# Fitting a minibinder to a helix and a loop tyrosine

A tyrosine sits on a loop just beyond a short, mostly hydrophobic helical stretch, with two glutamates nearby. It marks our site on the target, a pyridoxamine 5'-phosphate oxidase N-terminal domain-containing protein from Actinomycetes.

Target sequence: MSTTESTVSEVEAAVRGTLAAHKSMYLATSGGDGPWVGGVYFAEVDTFTLVLVLEDSGRTLAAVRENPVVALVVSTGSPAQPFLQARAVAEVVDGEWDARVRERLVAKVPEAAPFLAYPIRAVRLSVTSWRITDLPNGWLPGRELTPTA

The starting minibinder, 94 residues long: SNAEVNAKIIEGMEKVSEIAAEAFTKLRAAVKAKNLKEAKDLLDDYIDDSDDLLDDLRDDELADNPEFKSAVDIFERLFKGGRKYARQLIKKLQ

Structure prediction before any mutation:
Amino acid sequence: MSTTESTVSEVEAAVRGTLAAHKSMYLATSGGDGPWVGGVYFAEVDTFTLVLVLEDSGRTLAAVRENPVVALVVSTGSPAQPFLQARAVAEVVDGEWDARVRERLVAKVPEAAPFLAYPIRAVRLSVTSWRITDLPNGWLPGRELTPTA
Amino acid sequence: SNAEVNAKIIEGMEKVSEIAAEAFTKLRAAVKAKNLKEAKDLLDDYIDDSDDLLDDLRDDELADNPEFKSAVDIFERLFKGGRKYARQLIKKLQ
Repeated sequence: MSTTESTVSEVEAAVRGTLAAHKSMYLATSGGDGPWVGGVYFAEVDTFTLVLVLEDSGRTLAAVRENPVVALVVSTGSPAQPFLQARAVAEVVDGEWDARVRERLVAKVPEAAPFLAYPIRAVRLSVTSWRITDLPNGWLPGRELTPTA
Repeated sequence: SNAEVNAKIIEGMEKVSEIAAEAFTKLRAAVKAKNLKEAKDLLDDYIDDSDDLLDDLRDDELADNPEFKSAVDIFERLFKGGRKYARQLIKKLQ
């Protein structure tokens, strides 16, 4: 019989595997004129830390500055494949984290490199909770994963 | 038709992404290895590949379609950004 720690390890491994399998996600913001959603390249630093860049003059960054609470989906667009839902807190970073965001993003998503030559801001997302839905594993409704306190 | 224009734009963007992914995967490896000659050769390859794609797109039968032309202008901006980024990486080796 699996322990709770074993079950959490299985859910975390599935979340990490799903993150590793995707280069882009759908990021939803809530600020300015209400909800807005767009596709963005991203990279994971760890299970609960994602990094990305946003255009300095873009609507997504403006919304994040007004309201840093965001939601996201990582999915192929097919419910037959594992997919992730999350809430996160976004932070525009500088200094050491700015360099880390840029390096980590290009390492995972080299096709994003041309964007870095233009006015962009490095952003770190701190994920507050994951839900993974995985029909082959019988996870419907999805399994939850939160950072340890 | 609009469907044909949209399909060609999507195909073009996929090629832009593929060219960048190959170039920057290899360029990061060359920079990590401190191989300045290889890094410069890879930049030359990126320039050649990006120029070849832009030439092909500007010779396409849709080249005069305004939506297609706008998309190709965006692709050119992405390639210019990629060249600028590559030069910045190479400059750190020198």

Every structure here is predicted, and every outcome is computed from those structures rather than measured.

The binder meets the site mainly through helix 1 (A20, A21, F24, R28) and helix 3 (R77, L78, G81, K84, Y85). All substitutions are in the binder. Each variant is built on and compared with the reference, the best design so far.

## S17N+G81L

Q: What happens with asparagine in helix 1 and leucine in helix 3?

A: The modelled interaction gets weaker. In the reference, S17 grazes target E111 and the backbone of G81 hydrogen-bonds to target Y118. The variant has no reliable placement on the target, and the two effects cannot be separated.

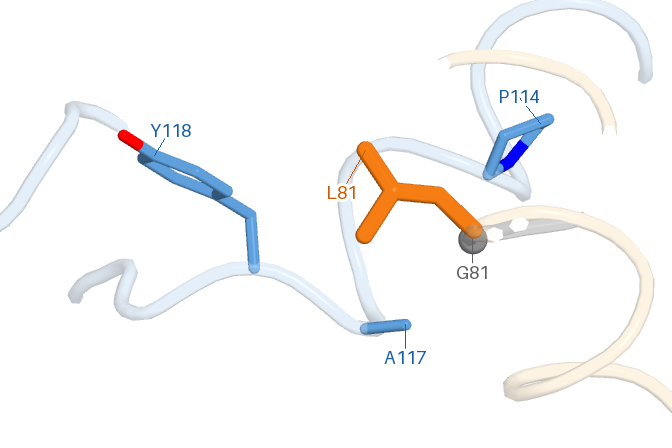
G81L near target P114, A117 and Y118, with the old side chain gray, the new one orange and target residues blue. Each close-up shows one of several predicted models, with close polar atoms joined by dashes; only those that persist from model to model count as bonds in the text.

## R28L

Q: How does a nonpolar leucine compare with the charged R28 of helix 1?

A: The modelled interaction holds steady. R28 forms a salt bridge with target E103 and rests against V106 and A107. Leucine keeps only V106, and binder F24 loses its contact with target P114. These losses appear affordable, but the reference keeps arginine.

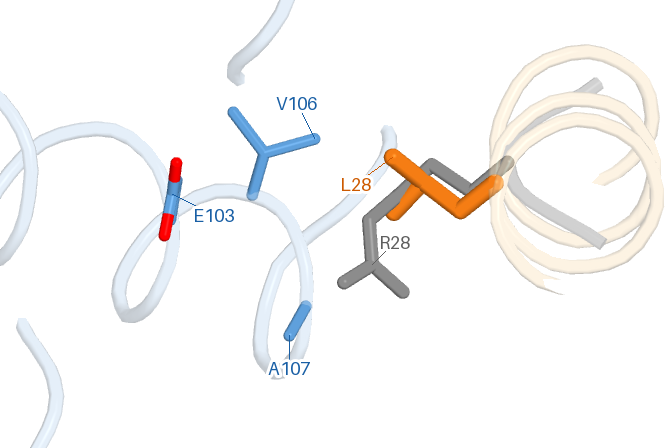
R28L beside target E103, V106 and A107.

## R28L+G81A

Q: What if that leucine comes with alanine at position 81?

A: This pair weakens the modelled interaction. No dependable pose emerges to show what becomes of the bond to target Y118. Since R28L alone changes little, alanine is the likelier cause, suggesting that even a methyl group crowds this spot.

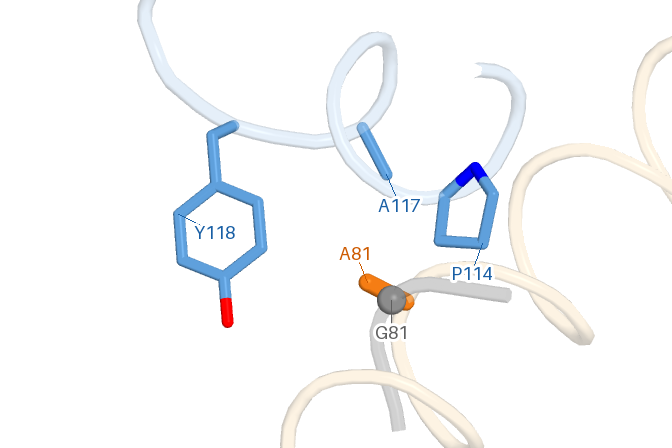
G81A near target P114, A117 and Y118.

## R28S

Q: What does shrinking R28 to serine do?

A: It leaves the modelled interaction about as strong. Serine gives up the salt bridge to target E103 and only brushes V106, so arginine's charge and reach both seem dispensable. The substitution is not kept.

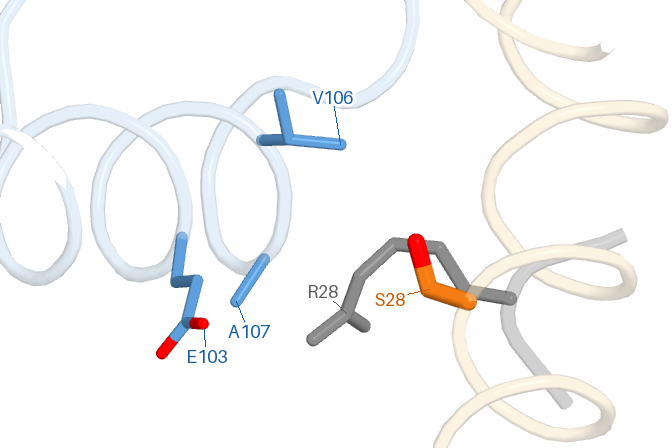
R28S with target E103, V106 and A107.

## A20L+Y85F

Q: What comes of enlarging A20 while removing the hydroxyl of Y85?

A: The modelled interaction gets much weaker. A20 normally nestles against target E111 and P114, and Y85 against target A113 and L116. The variant cannot be placed with confidence. Crowding by leucine or the missing hydroxyl could each be responsible.

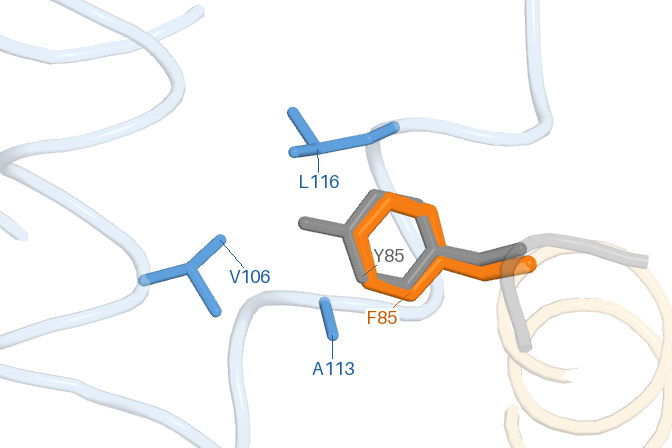
Y85F near target V106, A113 and L116.

## L78M+Y85W

Q: How does helix 3 respond to methionine and tryptophan?

A: With a far weaker modelled interaction. In the reference, the branched L78 lies against target F115 and Y85 covers target A113 and L116. Both replacements are hydrophobic but differently shaped. The pose becomes uncertain, and neither can be blamed alone.

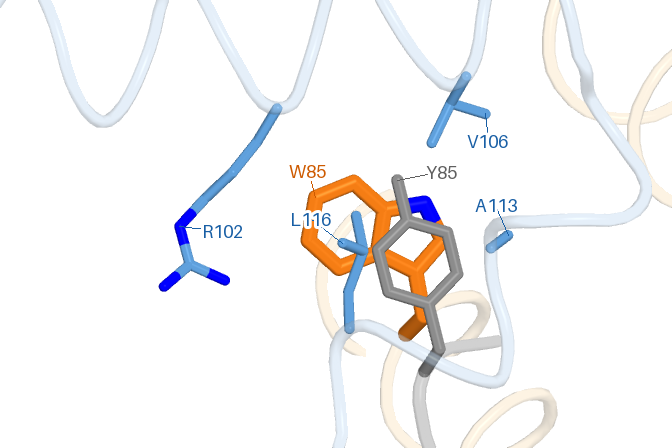
Y85W among target R102, V106, A113 and L116.

## T25S

Q: Does trimming a methyl group from T25 in helix 1 matter?

A: The modelled interaction is essentially unchanged. Threonine skims target P110 and serine sits more closely against it, with no evident benefit. The starting design remains the reference.

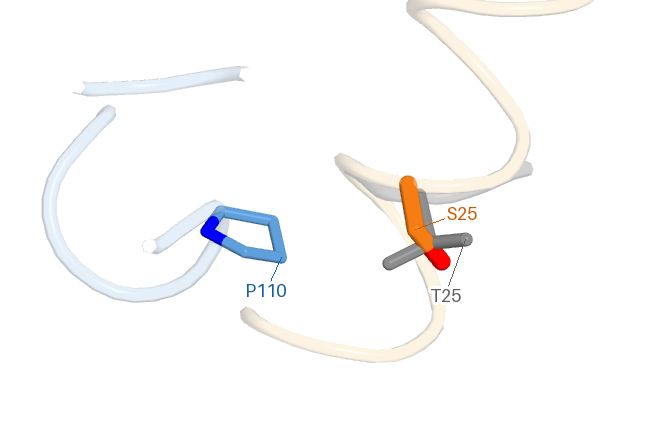
T25S next to target P110.

## A21S

Q: What does a hydroxyl on A21 in helix 1 change?

A: The modelled interaction gets neither stronger nor weaker. Serine retains alanine's contact with target E111 and adds a hydrogen bond to it. That bond may merely replace bonds to water, and the reference keeps alanine.

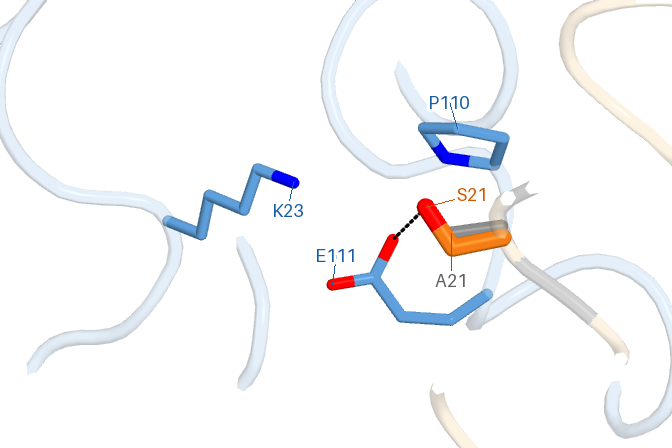
A21S near target K23, P110 and E111.

## S17T+Y85W

Q: How does tryptophan at 85 fare alongside threonine at 17?

A: The modelled interaction weakens sharply. S17 only grazes target E111, whereas Y85 leans on target A113 and L116, and no trustworthy pose shows their replacements. Two large losses now share Y85W, which casts suspicion on it without isolating it.

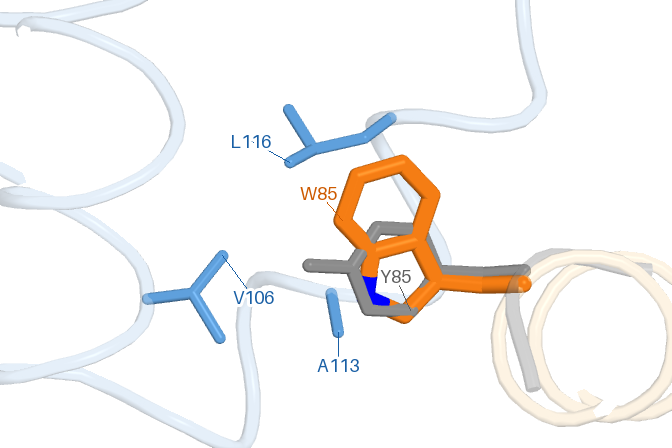
Y85W beside target V106, A113 and L116.

## G81I

Q: What happens when G81 alone becomes isoleucine?

A: The modelled interaction becomes far weaker. Glycine brings its backbone within hydrogen-bonding distance of target Y118, while the variant finds no convincing fit. A branched side chain probably blocks that close approach.

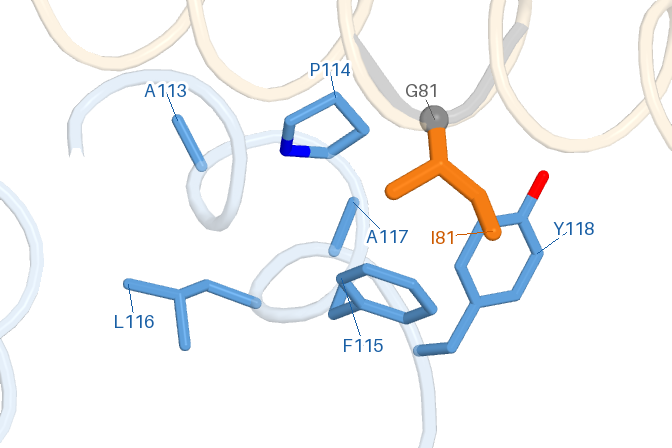
G81I laid onto the reference pose, with target A113 through Y118.

## Y46L+Y85F

Q: What if two binder tyrosines become leucine and phenylalanine?

A: A much weaker modelled interaction results. Y46, on helix 2, lightly touches target P114, and Y85 meets target A113 and L116. The new contacts cannot be read reliably. Y85F is again a suspect, though Y46L could also disturb the binder's fold.

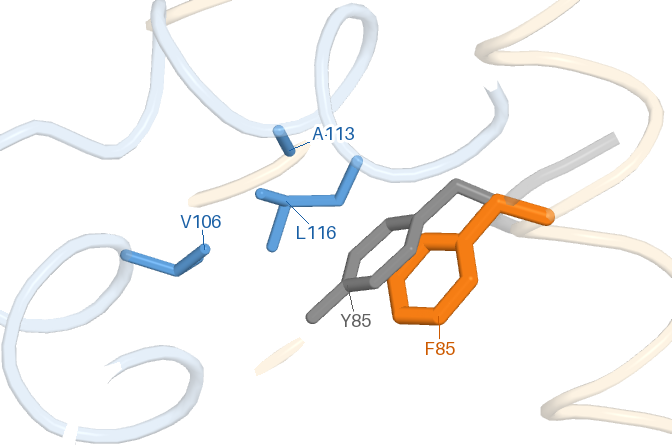
Y85F overlaid on the reference pose, near target V106, A113 and L116.

## R77W

Q: What does tryptophan do in place of R77 on helix 3?

A: The modelled interaction gets much stronger. Arginine makes a backbone hydrogen bond with target Y118. Tryptophan preserves it and also settles against target F115 and Y118, so its broad ring plausibly buries aromatic surface that arginine leaves exposed. This variant becomes the reference.

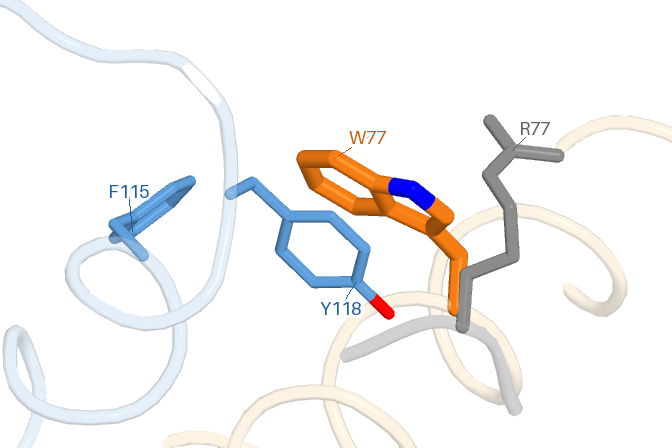
R77W with target F115 and Y118.

## S17K

Q: How does lysine at position 17 of helix 1 compare with serine?

A: It makes the modelled interaction stronger. Both residues only skim target Y41 and E111, so contacts do not explain the gain. Attraction between the positive lysine and the negative E111 is one possibility. S17K joins R77W in the reference.

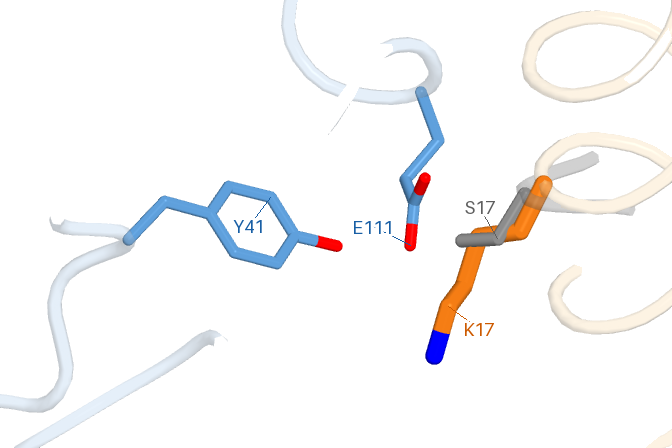
S17K near target Y41 and E111.

## A21W

Q: What about tryptophan at position 21?

A: Here the modelled interaction gets much weaker. Alanine fits against target E111, but tryptophan meets target P110 instead and the binder shifts. Since serine is tolerated, this position probably has room only for small side chains.

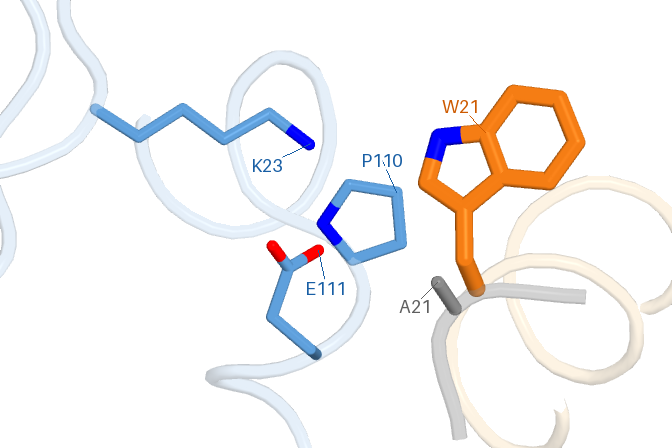
A21W beside target K23, P110 and E111.

## V31L+I74Q

Q: What follows from leucine at 31 in helix 1 and glutamine at 74 in helix 3?

A: Together they strengthen the modelled interaction. Neither position contacts the target consistently, before or after. The effect may act through the binder's own helices, but the cause and each substitution's share are unknown. Both enter the reference.

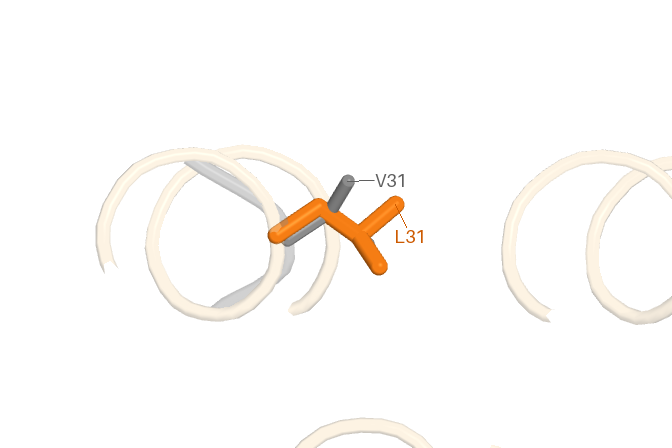
V31L, with no target residue close enough to draw.

## G81W

Q: How does tryptophan fare at position 81?

A: The modelled interaction is far weaker. Where glycine hydrogen-bonds to target Y118, the variant yields no credible arrangement. As with alanine, leucine and isoleucine, lack of space is the likely reason.

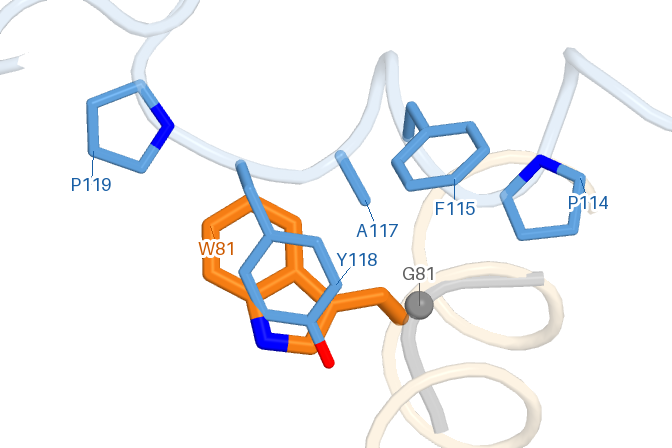
G81W laid onto the reference pose, with target P114, F115, A117, Y118 and P119.

## R28L

Q: What does leucine at 28 do in the current reference?

A: The modelled interaction stays about level. Leucine trades the salt bridge to target E103 and the contact with A107 for one with V106, and binder F24 again loses target P114. Arginine stays.

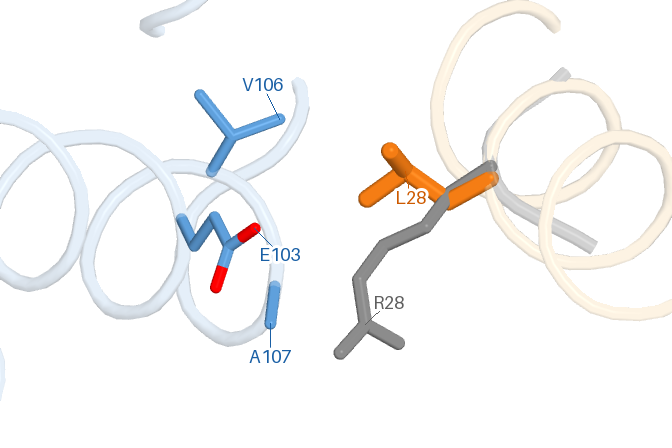
R28L near target E103, V106 and A107.

## W77R

Q: What happens when position 77 returns to arginine?

A: The reversal makes the modelled interaction much weaker. Arginine keeps the backbone hydrogen bond to target Y118 and still lies against that residue, but loses target F115. Covering F115 thus looks central to tryptophan's advantage, and W77 is retained.

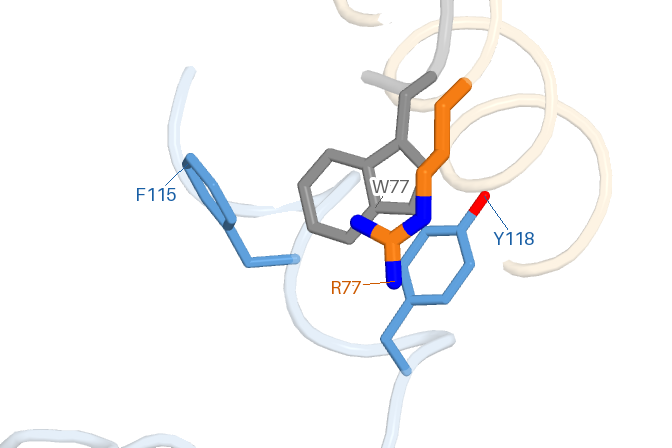
W77R beside target F115 and Y118.

## S17K+V31L+I74Q+R77W

The best design carries these four substitutions. Its modelled interaction is much stronger than that of the starting design, and its interface is confidently predicted.

Final sequence: SNAEVNAKIIEGMEKVKEIAAEAFTKLRAALKAKNLKEAKDLLDDYIDDSDDLLDDLRDDELADNPEFKSAVDQFEWLFKGGRKYARQLIKKLQ

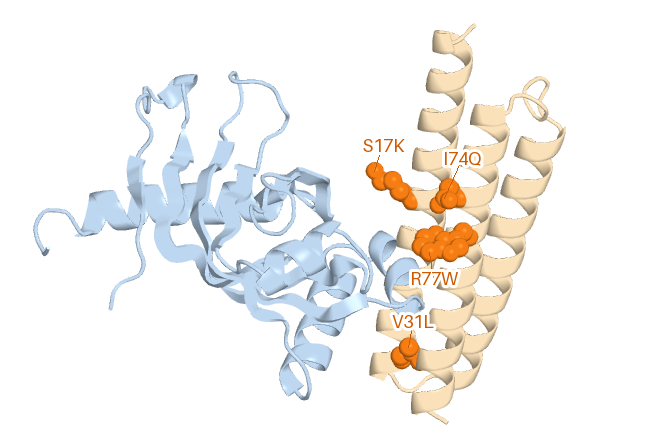
The whole final complex, with the target pale blue, the binder pale orange and the side chains of S17K+V31L+I74Q+R77W as orange spheres.

## What this target wants

The predictions favor hydrophobic coverage of the target from P110 to Y118. The clearest preference is for tryptophan at binder position 77, spanning target F115 and Y118. Around it, binder L78 meets target F115, binder K84 meets target A117, and binder F24 covers target P110, A113 and P114, although no variant tests these three individually.

Where the chains come close, the predictions favor small residues: glycine at binder position 81, and alanine or serine at 21. Keeping binder A20 and Y85 also looks prudent. Every variant that changes either has a much weaker modelled interaction, though always with a second substitution present.

At the edges, lysine is favored at binder position 17, while position 28 tolerates arginine, leucine or serine. V31L+I74Q helps as a pair, for unclear reasons. The changes to avoid, by these predictions, are any side chain at 81, bulk at 21 and a return to arginine at 77.